# Editing a nanobody against Escherichia coli YbhB

## The starting design

The starting design was a 125-residue nanobody that sat with all three CDRs against a loop-rich surface of its target, the Escherichia coli UPF0098 protein YbhB. All structures, and all judgments of whether binding rose, fell or held, were computed rather than measured.

Target sequence: MKLISNDLRDGDKLPHRHVFNGMGYDGDNISPHLAWDDVPAGTKSFVVTCYDPDAPTGSGWWHWVVVNLPADTRVLPQGFGSGLVAMPDGVLQTRTDFGKTGYDGAAPPKGETHRYIFTVHALDIERIDVDEGASGAMVGFNVHFHSLASASITAMFS

Starting nanobody: EVQLVESGGGLVQPGGSLRLSCAASRFKVFVAFMYWVRQAPGKGLEWVSEIDYYDDDTKYPDSVKGRFTISRDNAKNTLYLQMNSLRPEDTAVYYCAADLGYYGSRFGGLLFDYRGQGTLVTVSS

Backbone model:
């Protein structure tokens, strides 16, 4: 399974367009384009996340959680997580560590460089049984038991 | 679903000006590469302008460069084409098109994710 982006390159700086628009940052808070291929046989849905493992919280920081993407999904356009593109029926964004649904960009403490890990997971079930209040950890637990493959792009920001 | 609706076409004399509009629904024009393409009578599709979402960079073929200007109004979710110094060879149906990255057609291909119904521009005396 491979993950690519028109907006991101693995290991590169997160572009300003995808940086948070608060907490002292003036980014545009727009989710990046993501596209994937080499999908395993038996894939019935996808989960897409953005996770910062370097956040000083003891459990990182979940920036974006999307579940129940249909099995024929191969692309999330720029702004998919930001209310800027119509979302297909049945797709759910769940609660991030910002306390709301949808993509929120990088906002690390000043002087710190953090990893922002964008991951797609191919699942062997059509849907996970969660609501929009589910945490990144709860979604991750479901992914663990149903994941056939995953792929990631890591962007850096300081 | 996604709709692109062009307007502003009509009959104009050579040397005249016309402004086309394209109203978009179900996506914001500032998260897509936006295009104007045209089809002259008996001819295939020709792109005539592109606006990039990264830095609003614009591109034009030599046939229209300096005469046509693409722009967008993000608040109205509308794409524009300002056409000046119009010539009879500019007579065509003009289409608004969008690339959200589904087909990877960013290199001037004619495979757009969405295309509108078109608006006719006729340049004649």
């Amino acid at each position: 399974m491979k993950l690519i982006s028109n907006d991101l390159r693995d290991g590169d700086k997160l572009p300003h367009r995808h940086v948070f628009n608060g907490m002292g940052y003036d980014g545009d808070n727009i989710s990046p384009h993501l596209a994937w291929d080499d999908v395993p046989a038996g894939t019935k849905s996808f989960v897409v996340t953005c996770y910062d493992p370097d956040a000083p919280t003891g459990s990182g920081w979940w920036h974006w959680v999307v579940v129940n993407l249909p099995a024929d999904t191969r692309v999330l356009p720029q702004g998919f997580g930001s209310g800027l593109v119509a979302m297909p029926d049945g797709v759910l964004q769940t609660r991030t560590d910002f306390g709301k649904t949808g993509y929120d960009g990088a906002a690390p403490p000043k002087g710190e460089t953090h990893r922002y890990i964008f991951t797609v997971h191919a699942l062997d079930i059509e849907r996970i049984d969660v609501d929009e209040g589910a945490s990144g950890a709860m979604v991750g637990f479901n992914v663990h038991f149903h994941s056939l493959a995953s792929a990631s792009i890591t962007a850096m920001f300081s | 679903e996604v709709q692109l609706v062009e307007s502003g076409g009509g009959l104009v004399q050579p040397g005249g000006s016309l402004r086309l509009s394209c109203a978009a629904s179900r996506f914001k024009v500032f998260v897509a590469f936006m295009y104007w393409v045209r089809q002259a009578p008996g001819k295939g599709l020709e792109w005539v302008s592109e606006i990039d979402y990264y830095d609003d960079d614009t591109k034009y073929p030599d046939s229209v460069k300096g005469r046509f200007t693409i722009s967008r109004d993000n608040a109205k979710n509308t794409l524009y084409l300002q056409m000046n110094s119009l010539r009879p060879e500019d007579t065509a149906v003009y289409y608004c098109a969008a690339d959200l990255g589904y087909y990877g057609s960013r290199f001037g291909g004619l495979l757009f994710d969405y295309r509108g119904q078109g608006t006719l521009v006729t340049v004649s005396s």

Numbering ran sequentially along each chain, not by an antibody scheme.

In CDR1, R26 and K28 formed backbone-to-backbone hydrogen bonds with target A86 and L84, respectively, and rested against those residues. Binder F27, F30 and V31 together covered target V85, L84, I30 and Q78. In CDR2, Y53 and Y54 hydrogen-bonded to a polar patch around target N6, D7 and R17. In CDR3, G101 made a backbone hydrogen bond with target H33, while L100 and Y102 lay against the nonpolar surface of target V75, P77 and V85.

## Candidate 1: F30->I, Y53->N, Y102->V

Given F30->I, Y53->N and Y102->V, the nanobody was predicted to bind better, and this candidate became the current lead.

Each edit replaced an aromatic ring with something smaller. Binder I30 kept the backbone hydrogen bond to target R17 and the contact with target I30, but no longer reached L84. Binder N53 gave up the tyrosine's bond to target D7 and made backbone hydrogen bonds with Q78 as well as R17. Binder V102 only grazed target V75 and P77.

Elsewhere, binder D56 gained a salt bridge with target R17, although the like-charged binder R72 also came near that arginine. Binder Y54 traded its bonds to target N6 and D7 for contact with P15. The salt bridge may have outweighed the losses, but no single edit could be credited.

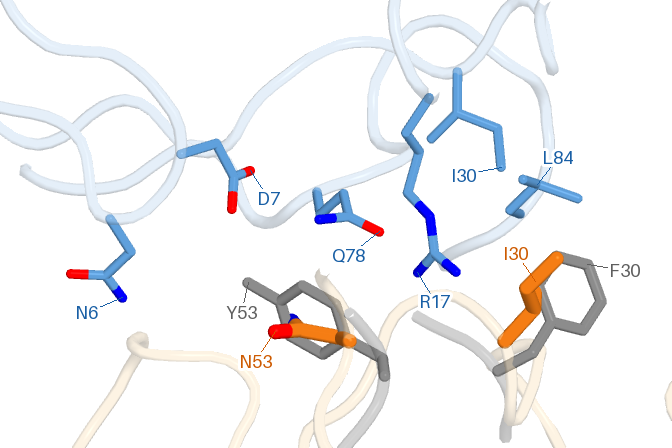
F30->I and Y53->N near target D7, R17, I30, Q78 and L84, with old side chains gray, new ones orange and target residues blue. Dashes in these pictures mark polar contacts in a single prediction; the description keeps to bonds found in a majority of the models.

## Candidate 2: K28->W, Y54->W, G101->W

Grafting K28->W, Y54->W and G101->W onto the current lead greatly loosened its predicted grip, and the edits were dropped.

Binder K28, Y54 and G101 had met target L84, P15 and H33, respectively. With a tryptophan added to each CDR, the nanobody could not be placed reliably. Crowding was a plausible cause, though its location was unknown.

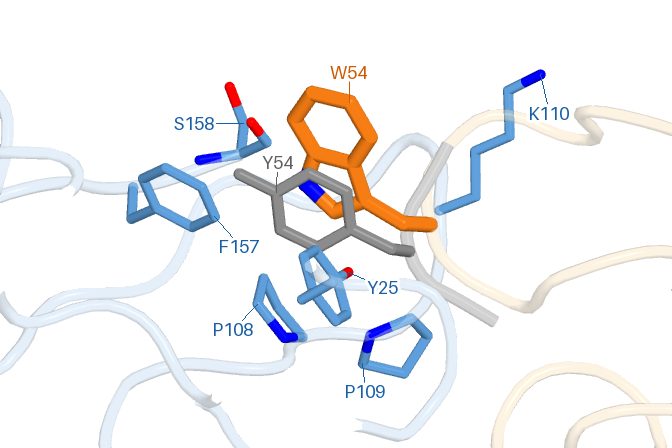
Y54->W with target Y25, P108, P109, K110 and F157, the earlier binder superposed on this candidate's pose.

## Candidate 3: D56->G, V102->K, R106->P

D56->G, V102->K and R106->P together seemed to diminish computed affinity sharply, so the lead stood.

No dependable binding mode emerged. Glycine could not preserve binder D56's salt bridge with target R17, and lysine brought a charge to a position that had faced the nonpolar target V75 and P77. Binder R106 had made no lasting contact, but proline could have reshaped CDR3. Any of these might have contributed.

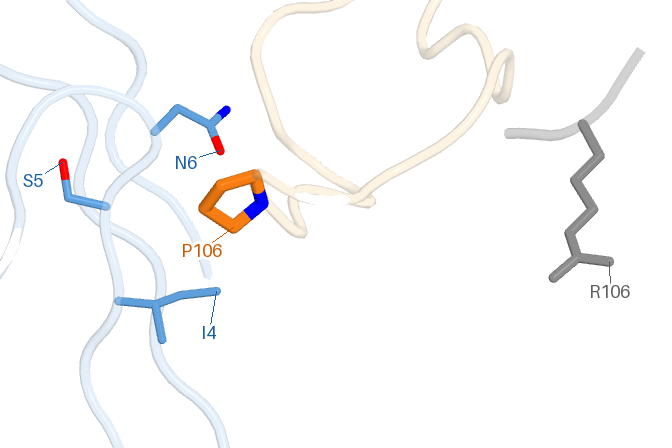
R106->P with target I4, S5 and N6, the earlier binder superposed on this candidate's pose.

## Candidate 4: V31->T, N53->S, D56->Y

With V31->T, N53->S and D56->Y, the binder was expected to bind far worse, and none was kept.

Binder V31 had nestled against target Q78 and L84, while N53 and D56 held target R17. The new arrangement was too uncertain to read. Threonine's hydroxyl may have suited a partly nonpolar site poorly, serine shortened position 53, and tyrosine removed the charge needed for the salt bridge.

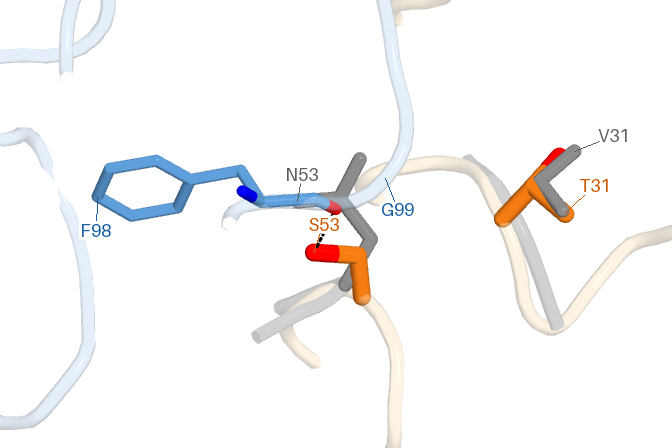
V31->T and N53->S with target F98 and G99, the earlier binder superposed on this candidate's pose.

## Candidate 5: V102->M

Grafting V102->M onto the current lead improved its modelled grip, and the edit was carried forward.

Where valine had only brushed target V75 and P77, methionine settled against both, and binder L100 regained contact with target P77. As the sole edit, it could take the credit. Valine branches close to the backbone, whereas methionine is longer and flexible, which probably let it reach this hydrophobic patch.

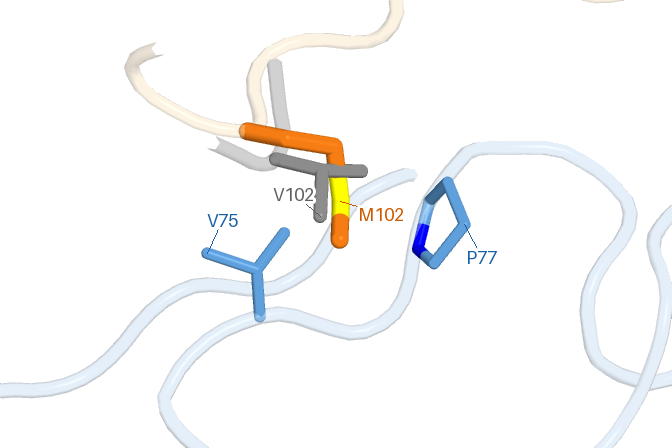
V102->M beside target V75 and P77.

## Candidate 6: N53->Y, L100->V, Y103->I

N53->Y, L100->V and Y103->I appeared to cut predicted affinity severely and were set aside.

In the lead, binder N53 had bonded with target R17 and Q78, while L100 and Y103 covered target P77 and V75. The candidate had no trustworthy placement. Smaller CDR3 side chains may have uncovered that patch, but their effect could not be separated from the return of tyrosine at 53.

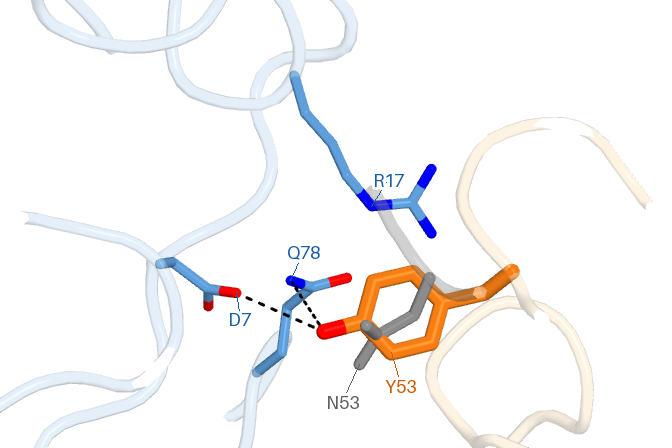
N53->Y beside target D7, R17 and Q78.

## Candidate 7: K28->W

Given K28->W alone, the binder was predicted, with some doubt, to bind worse. The lead kept its lysine.

Tryptophan preserved both the backbone pairing and the packing with target L84. However, binder R26 lost its bond to target A86, and binder L100 and Y103 lost contact with target P77 and V75. Binder Y54 and R106 met target N6 instead. The large ring may have shifted the nanobody at the expense of the hydrophobic patch.

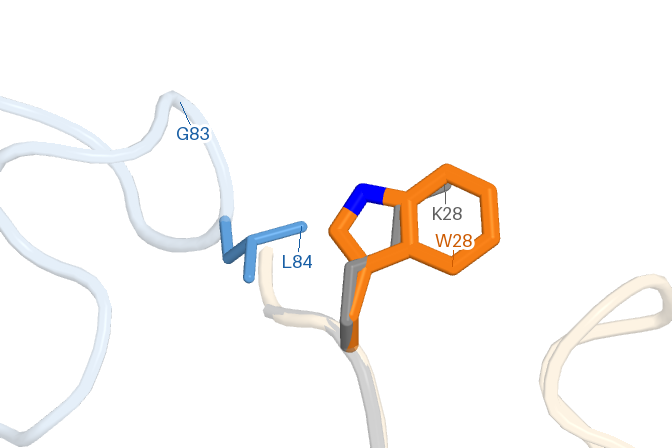
K28->W beside target G83 and L84.

## Candidate 8: K28->L

Putting K28->L into the current lead loosened its computed grip drastically, and the edit was discarded.

Lysine had paired with the backbone of target L84 and leaned on that residue, while leucine yielded no credible complex. The contacts did not explain so large a loss, since leucine offers the same backbone groups. A nonpolar neighbor on the target was evidently not enough to make a nonpolar replacement favorable.

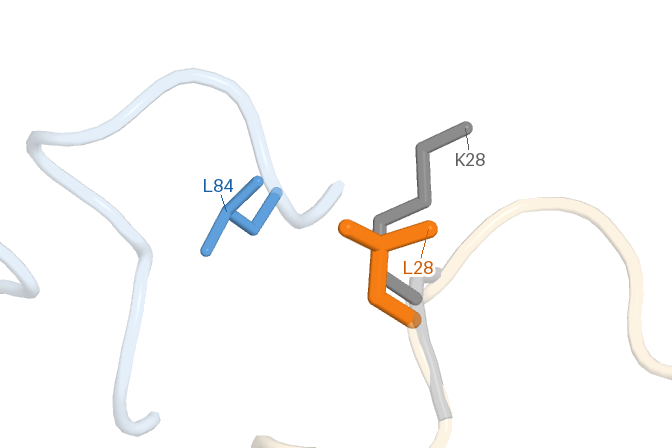
K28->L beside target L84.

## Candidate 9: R26->Y, K28->F, I30->E

R26->Y, K28->F and I30->E seemed to reduce modelled affinity greatly, leaving the lead unchanged.

The edited positions kept their backbone hydrogen bonds with target A86, L84 and R17. Binder Y26 added packing against target A86, and binder Y54 engaged target D7 and R17. Yet binder D56 lost its salt bridge, and N53 its bond to target Q78. Glutamate at 30 might have disturbed the surroundings of target R17, although the new rings could also have been responsible.

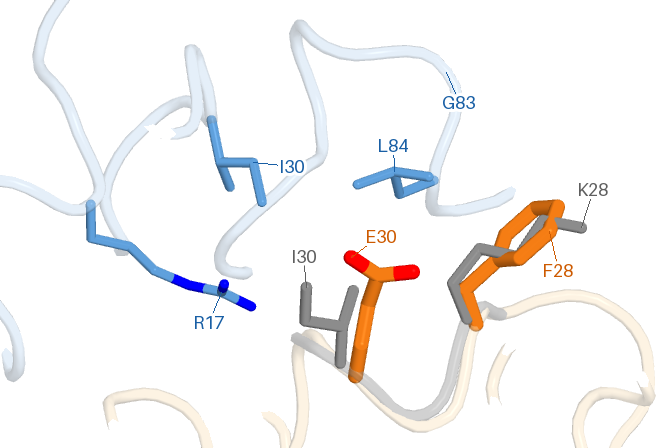
I30->E and K28->F beside target R17, I30, G83 and L84.

## Candidate 10: R26->L, N53->L, G101->A

With R26->L, N53->L and G101->A, the binder was expected to bind much worse, so the lead stayed.

The original residues had made backbone hydrogen bonds with target A86, R17, Q78 and H33, and their replacements could not be located with confidence. Leucine at 53 may have fitted its polar surroundings poorly. Even alanine could have strained CDR3, because glycine allows backbone angles that other residues disfavor.

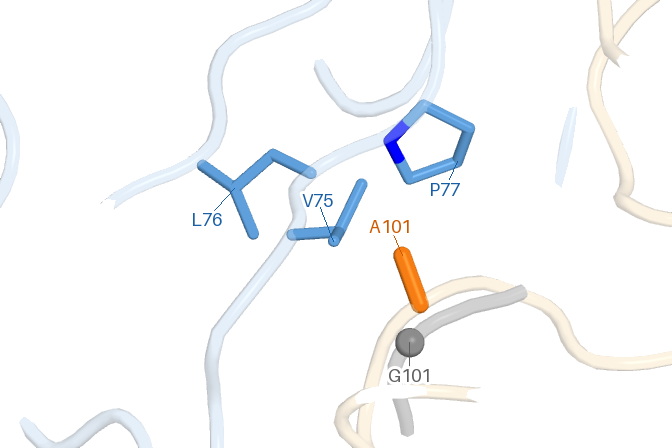
G101->A with target V75, L76 and P77, the earlier binder superposed on this candidate's pose.

## Candidate 11: N53->I, L100->F, G101->M

Grafting N53->I, L100->F and G101->M onto the current lead weakened its predicted grip by a wide margin, and all were dropped.

The docking was too doubtful to supply new contacts. Isoleucine removed a polar side chain beside target Q78, and the CDR3 edits added bulk where the loop had met target P77 and H33. Either change could have spoiled the fit.

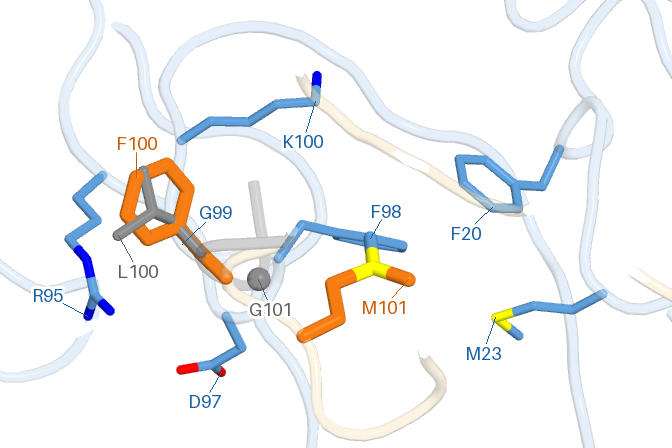
G101->M and L100->F with target F20, M23, R95 and F98, the earlier binder superposed on this candidate's pose.

## Candidate 12: L111->E

L111->E seemed to leave computed affinity about intact, and it was not adopted.

Neither leucine nor glutamate at this CDR3 position touched the target consistently, which probably explained why a new charge was tolerated. Binder R26 gained packing against target A86 and binder R72 no longer lay close to target R17, without evident net benefit.

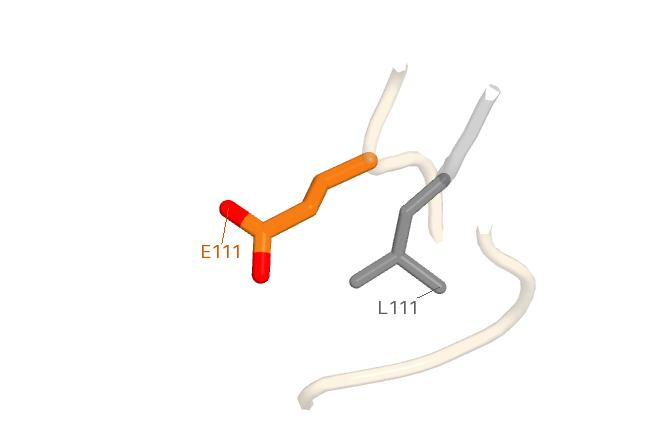
L111->E, with no target residue near enough to be drawn.

## Candidate 13: Y54->Q

Given Y54->Q, the binder was predicted to bind better, and it became the current lead.

In the preceding lead, tyrosine had only skimmed target D7 and R17. Glutamine hydrogen-bonded to target D7 and H18 and made a backbone hydrogen bond with R17. Its flexible side chain ends in an amide that both donates and accepts hydrogen bonds, likely a better match for this polar patch than a rigid ring. Binder I30 also gained contact with target R17, while binder R26 lost its backbone bond to target A86.

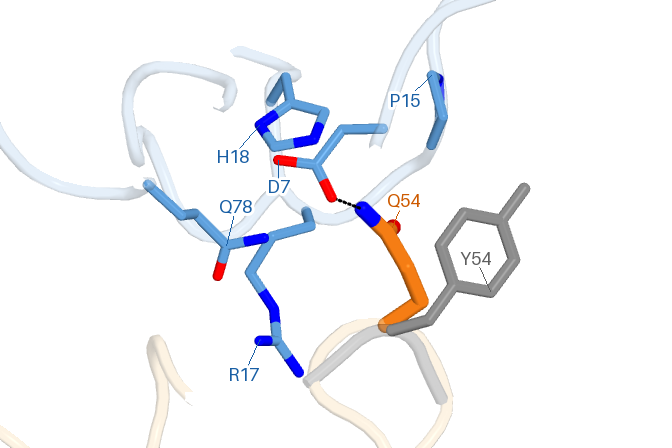
Y54->Q among target D7, P15, R17, H18 and Q78.

## Candidate 14: R26->V, V31->Y, M102->Y

Adding R26->V, V31->Y and M102->Y to the current lead greatly loosened its modelled grip, and they were not retained.

Binder R26 had been only marginally engaged, whereas V31 sat against target Q78 and L84, and M102 against target P77. No convincing pose was found. Tyrosine at 102 had been accommodated in the starting design, so crowding at 31 was a reasonable but untested explanation.

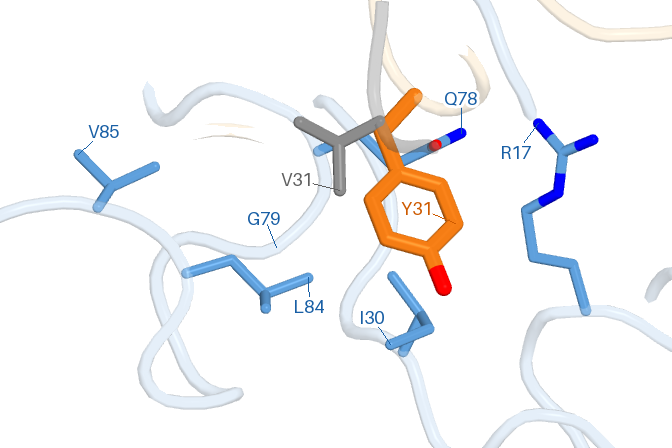
V31->Y among target R17, I30, Q78, G79, L84 and V85.

## The final design

Candidate 13 was the best overall and was predicted to bind far better than the start. It carried the net edits F30->I, Y53->N, Y54->Q and Y102->M, and its interface was modelled with moderate confidence.

Final nanobody: EVQLVESGGGLVQPGGSLRLSCAASRFKVIVAFMYWVRQAPGKGLEWVSEIDNQDDDTKYPDSVKGRFTISRDNAKNTLYLQMNSLRPEDTAVYYCAADLGMYGSRFGGLLFDYRGQGTLVTVSS

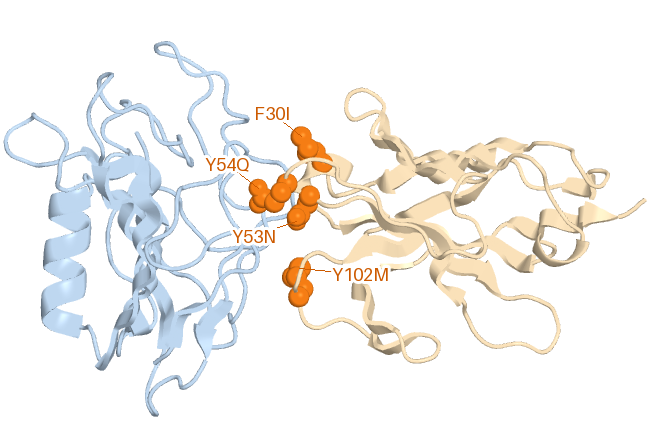
The final complex, with the target pale blue, the binder pale orange and side chains that differ from the start as orange spheres.

## What this target wants from a binder

Around target D7, R17, H18 and Q78, the predictions favored a polar CDR2, with glutamine at 54, asparagine at 53 and aspartate at 56 to pair with target R17. Over target V75 and P77, they favored hydrophobic side chains with enough reach, supplied by binder L100, M102 and Y103. Of these choices, only Q54 and M102 were tested alone.

In CDR1, the favored design kept K28 paired with target L84, alongside the medium-sized aliphatic binder residues I30 and V31. Binder G101 bonded to target H33 through the backbone, while binder position 111 tolerated a charge.

The predictions argued against leucine, and probably tryptophan, at binder position 28. They also disfavored every combination that replaced binder D56, N53, V31 or G101, although none of those positions was isolated. Overall, they rewarded side chains matched to each patch in reach and polarity, rather than added aromatic bulk.